# Mutating a nanobody against a helical face of PhoU

A protein surface that mixes leucines and prolines with charged side chains poses a chemical problem: a binder must cover the nonpolar atoms without cutting nearby charges off from water or a partner. The site here was such a surface, mostly helical, on the phosphate-specific transport system accessory protein PhoU from Verrucomicrobiota.

Target sequence: MTEPVHILGNFGNALRDARNTVLRMASIAEQNLEYSVRGLLTRNTDLCNEAIAEEDEVNQLERLIDADSFEILIRFNPVAGDLREVIAGMKVANNIERISDEAQNIARRARKVLKHPEIPEALLIEPVYEKAVSLFRDAMKAYAEGNTELAMSLYERDRDLDEAHSDVIRELSKGMDKESGRVKQMLHLIFMVRSLERVGDHAVNIGEDAVFLADAEDIRHLGHKRAAKRRRKKGSDATPPKTDSDPAV

Starting nanobody: EVQLVESGGGVVQPGGSLRLSCAASGFAVRRAYLYWYRQAAGIERELIASITPYGNTNYVDSVKGRFTISRDNSENTMYLQMNSLRAEDTGLYYCTAAVGYYDSRSRLRLGEYWGQGTLVTVSS

All structures were predicted, and every binding outcome was computed from them rather than measured. Residues are numbered sequentially along each chain, not by an antibody scheme. Each mutant was compared with the parent sequence, meaning the best design up to that point.

## G100A

Binder G100, in CDR3, only grazed target L123 and L124. Next to the parent sequence, the G100A mutant was predicted to bind far better. The new methyl group rested against target L123, probably covering nonpolar surface and perhaps also steadying the loop, since alanine is less flexible than glycine. G100A was carried forward.

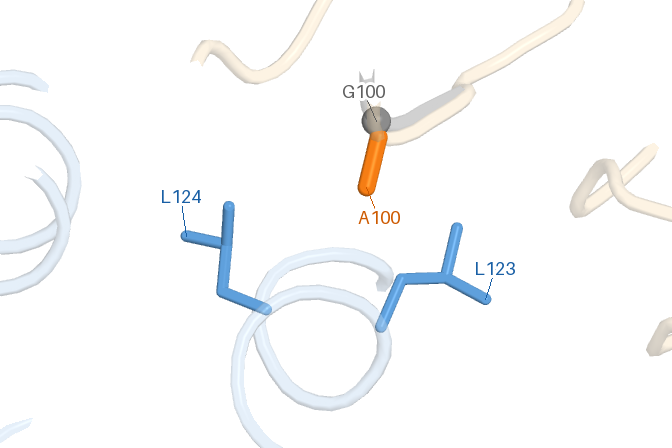
G100A beside target L123 and L124, with the old side chain gray, the new one orange and target residues blue. Dashes in these pictures mark polar contacts in a single prediction; the discussion ignores those that don't recur across predictions.

## Y33F

In CDR1, binder Y33 lay against target E118, I119, P120 and L123. Introducing Y33F loosened the modelled grip. Phenylalanine kept all but the contact with target E118, which also traded a hydrogen bond with binder S50 for one with binder N58. The hydroxyl may have helped a bulky ring fit beside this acidic residue. The mutation was dropped.

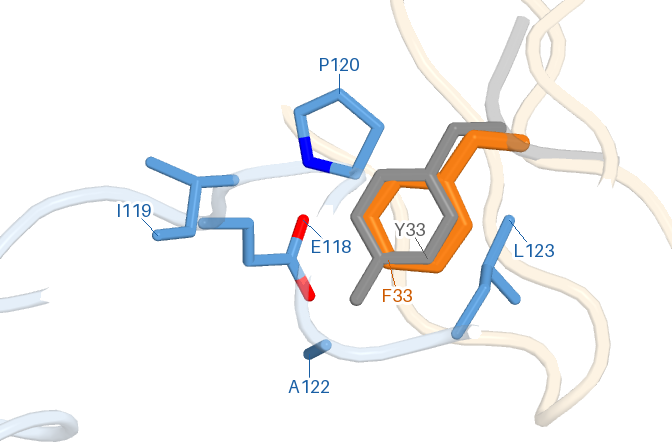
Y33F with target E118, I119, P120 and L123.

## L110T

The binder was altered by L110T, at a CDR3 leucine that contacted target P120, E121, L123 and L124 and hydrogen-bonded through its backbone to target E171. Its predicted grip was greatly loosened, and the mutant could not be placed reliably on the target. Threonine was probably too short and polar to cover this patch, so leucine stayed.

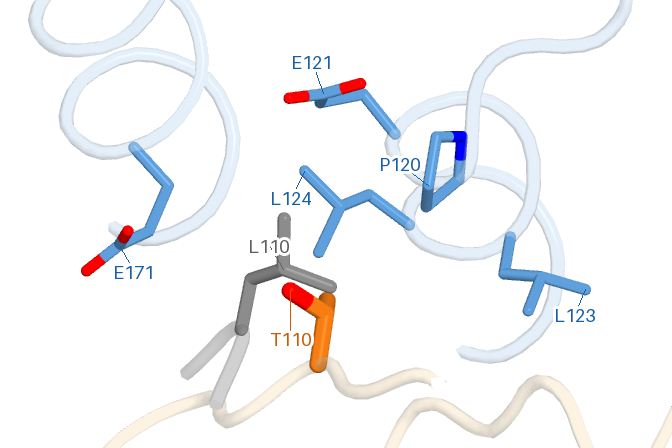
L110T with target P120, E121, L123, L124 and E171.

## N56W

Binder N56, in CDR2, leaned on target R43. The computed outcome of N56W was a loss of binding. Tryptophan touched the same arginine and gained no other partner for its bulk, but the contacts did not explain the decline. Asparagine was retained.

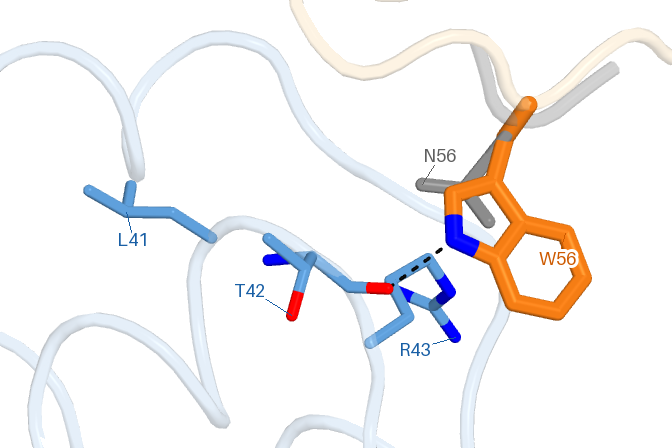
N56W near target L41, T42 and R43.

## Y54F

Binder Y54, also in CDR2, sat against target L41 and T42 and hydrogen-bonded to target E126. Predicted engagement waned in the Y54F mutant. The ring kept its packing, but the hydrogen bond disappeared, as did the contact between binder N56 and target R43. The hydroxyl's bond to the carboxylate therefore seemed useful, and tyrosine stayed.

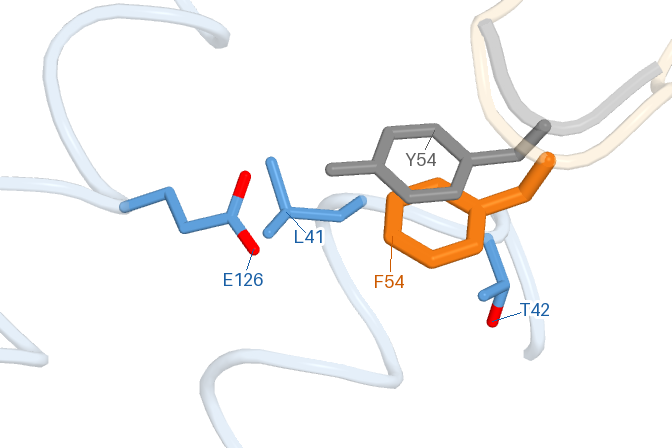
Y54F with target L41, T42 and E126.

## Y33I

This mutation replaced the binder tyrosine that lay across target E118, I119, P120 and L123. Compared with the parent sequence, the Y33I mutant was predicted to bind better. Isoleucine touched only target P120 and L123, while binder A100 now reached target L124. A smaller aliphatic side chain may have let the binder settle closer than either aromatic ring allowed. Y33I joined the parent sequence.

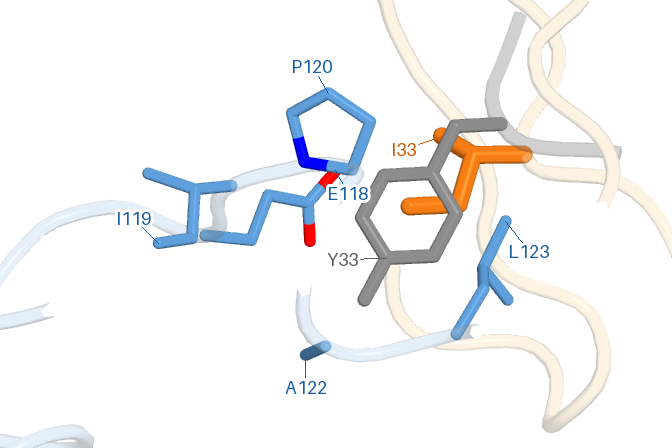
Y33I with target E118, I119, P120 and L123.

## R31S+L110K

Binder R31, in CDR1, brushed target L123 and E130. Binder L110 nestled among target P120, E121 and L124, with its backbone bonded to target E171. Grafting R31S+L110K onto the parent sequence greatly weakened its modelled grip.

The nanobody adopted a different pose, in which its S31 had no consistent partner and its K110 touched target L123. A charge on the nonpolar patch was a plausible cause, although this mutant alone could not separate the two mutations. Neither was kept.

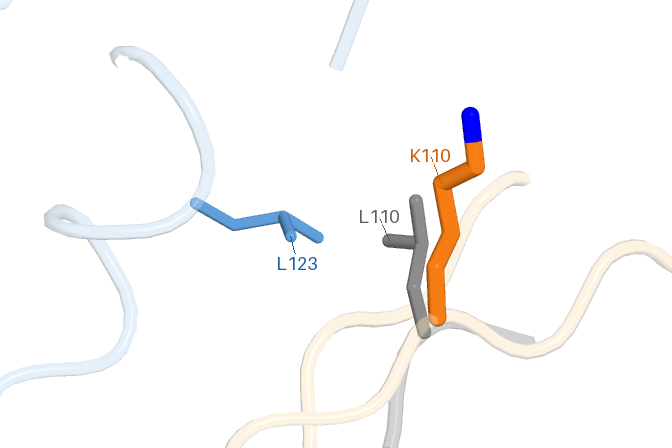
L110K near target L123, with the old binder superimposed on the new pose.

## A100L

The A100L mutation enlarged the binder alanine that rested on target L123 and L124. The predicted grip was thereby loosened. Leucine reached target P127 as well, and some contacts formed elsewhere, but binder Y102 left target P127 and K131, and binder R107 lost its salt bridge to target D167. The larger side chain apparently displaced its CDR3 neighbours. Alanine remained.

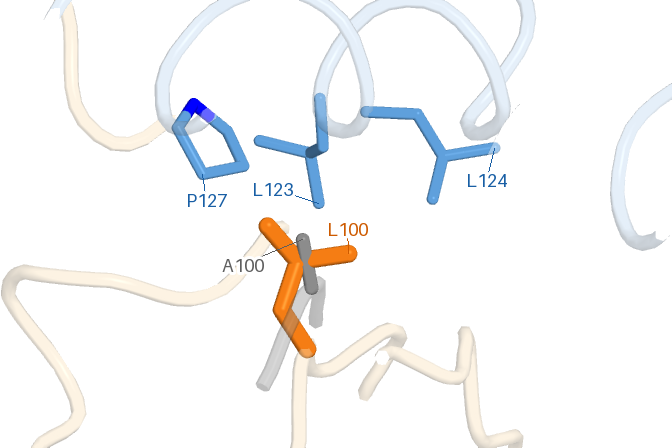
A100L with target L123, L124 and P127.

## T52N+Y102F

Binder T52, in CDR2, scarcely reached target E118, while binder Y102, in CDR3, lay against target P127 and K131. The predicted outcome of T52N+Y102F was an improvement in binding.

Binder N52 packed against target E118 and hydrogen-bonded both to it and to the backbone of target L41. Binder F102 kept the tyrosine's contacts. The new hydrogen bonds offered a possible explanation, but this comparison alone could not credit either mutation. Both were carried forward.

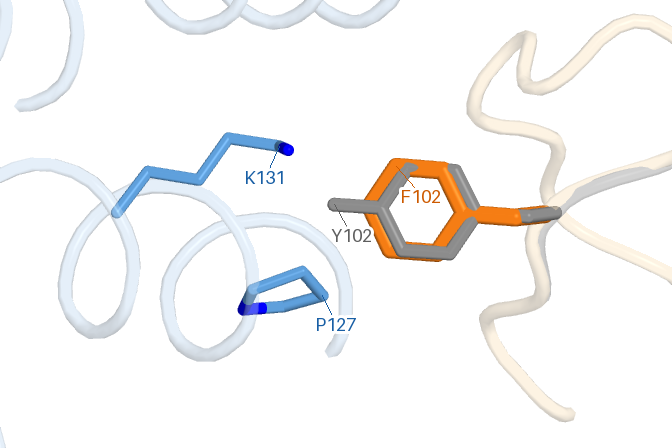
Y102F with target P127 and K131.

## I33L

In the updated parent sequence, binder I33 touched target E118, P120 and L123. Modelled engagement persisted almost unchanged in the I33L mutant. Leucine gave up target L123, while binder L110 gained packing against target E171. The position seemed to accept either aliphatic shape, and isoleucine was retained.

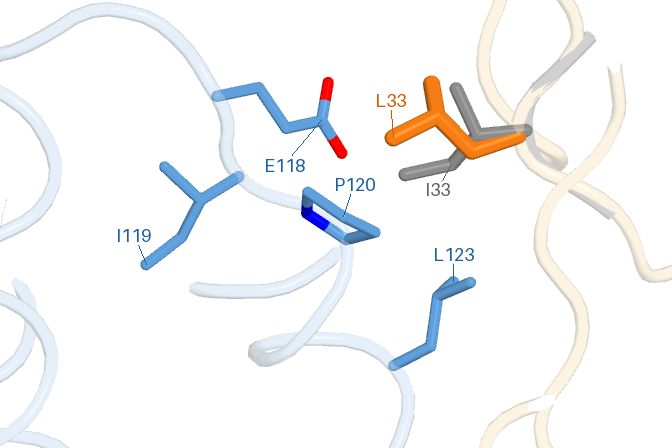
I33L with target E118, I119, P120 and L123.

## F102Y

This mutation returned a hydroxyl to the binder ring resting on target P127 and K131. The F102Y mutant was predicted to bind about as well as the parent sequence. Tyrosine made the same contacts, so the hydroxyl appeared unimportant here. Because binder N52 was still present, this reversal pointed to T52N as the source of the earlier gain. Phenylalanine stayed.

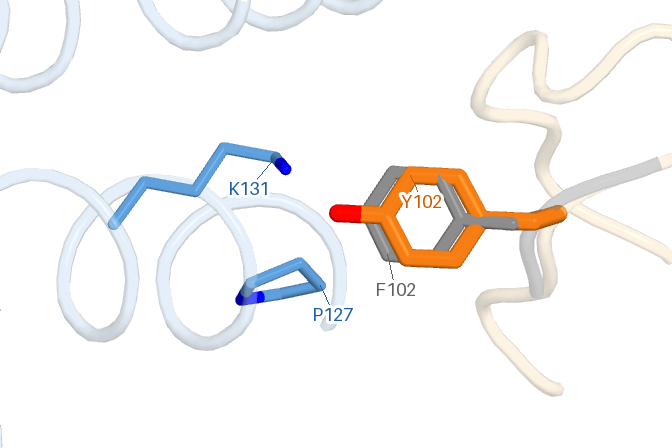
F102Y with target P127 and K131.

## R107K

Binder R107, in CDR3, formed salt bridges with target E163 and D167, close to the like charge of target R170. Introducing R107K left the computed grip essentially unchanged. Lysine touched target D167 but formed neither bridge. Exposed ion pairs compete with water, and relief from repulsion may have offset their loss. The mutation was not adopted.

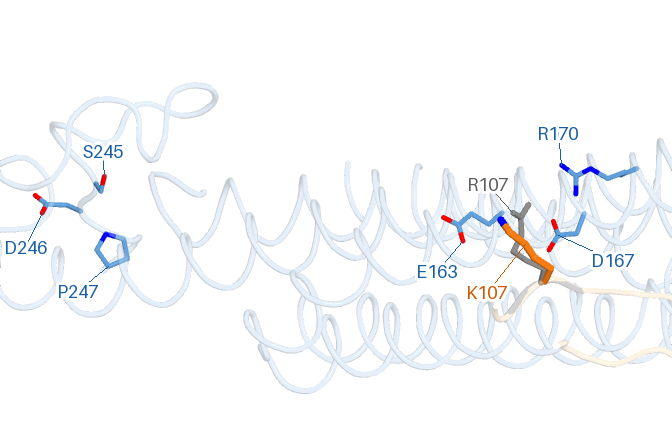
R107K with target E163, D167 and R170.

## L110K

The binder was altered by L110K alone, replacing the leucine seated on target P120, E121 and L124. Its predicted grip became far weaker. Lysine formed a salt bridge with target E121 but lost the packing on target P120 and L124 and the backbone hydrogen bond to target E171. An ion pair apparently could not replace that nonpolar anchor, and the damage did not require R31S. Leucine was kept.

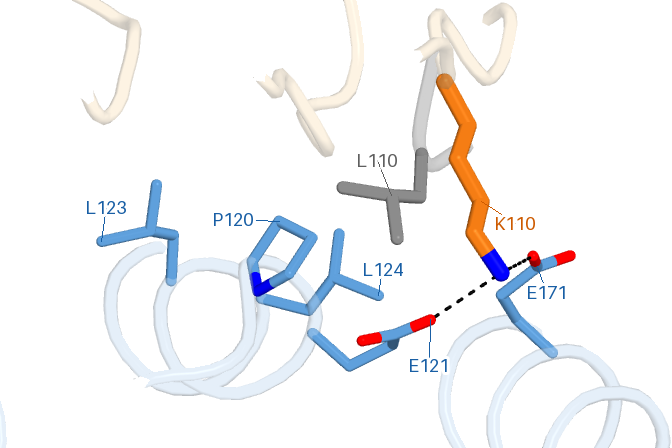
L110K with target P120, E121, L123, L124 and E171.

## R107T

Here threonine replaced the binder arginine that bridged target E163 and D167. The outcome of R107T for predicted engagement was little or no change. Threonine still touched target D167, and binder R109 no longer sat near the like charge of target R170. Together with the lysine result, this suggested that the salt bridges added little net benefit. The parent sequence stood.

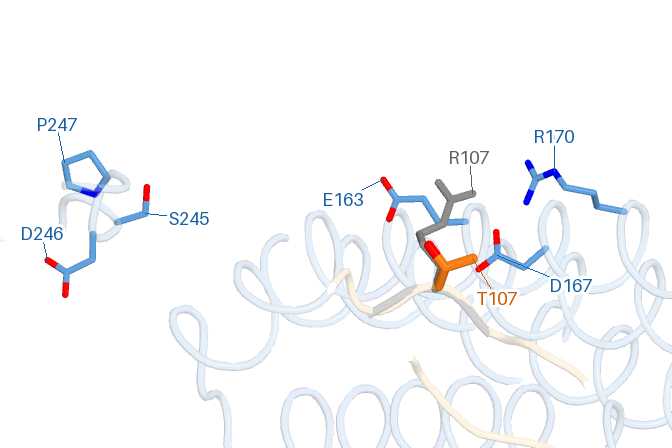
R107T with target E163, D167 and R170.

## The final design and what the target favored

The best design carried Y33I+T52N+G100A+Y102F. It was predicted to bind far better than the starting nanobody, with a confidently modelled interface.

Final sequence: EVQLVESGGGVVQPGGSLRLSCAASGFAVRRAILYWYRQAAGIERELIASINPYGNTNYVDSVKGRFTISRDNSENTMYLQMNSLRAEDTGLYYCTAAVAYFDSRSRLRLGEYWGQGTLVTVSS

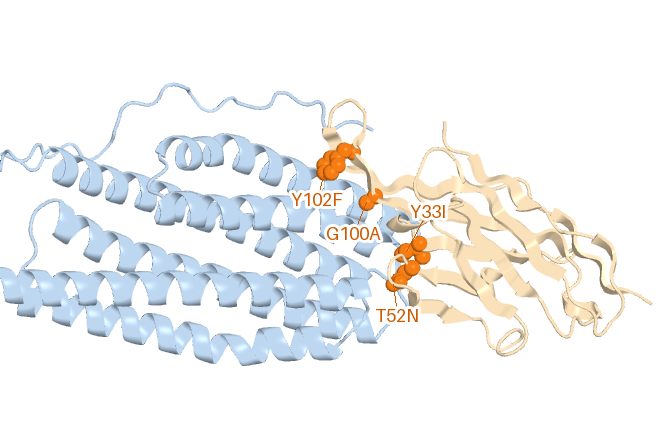
The final complex, with the target pale blue, the binder pale orange and side chains that differ from the start as orange spheres.

The predictions favored closely fitted nonpolar side chains over target P120, L123 and L124: leucine at binder position 110, alanine at 100, and isoleucine or leucine at 33. Binder L108, never mutated, extended this cover to target P127. Around that core, they favored hydrogen bonds from binder N52 to target E118 and the L41 backbone, and from binder Y54 to target E126.

Binder position 102 accepted phenylalanine or tyrosine, and 107 did not need a charge. The models disfavored phenylalanine at binder positions 33 and 54, tryptophan at 56 and leucine at 100. Above all, they argued against glycine at 100 and against threonine or lysine in place of binder L110.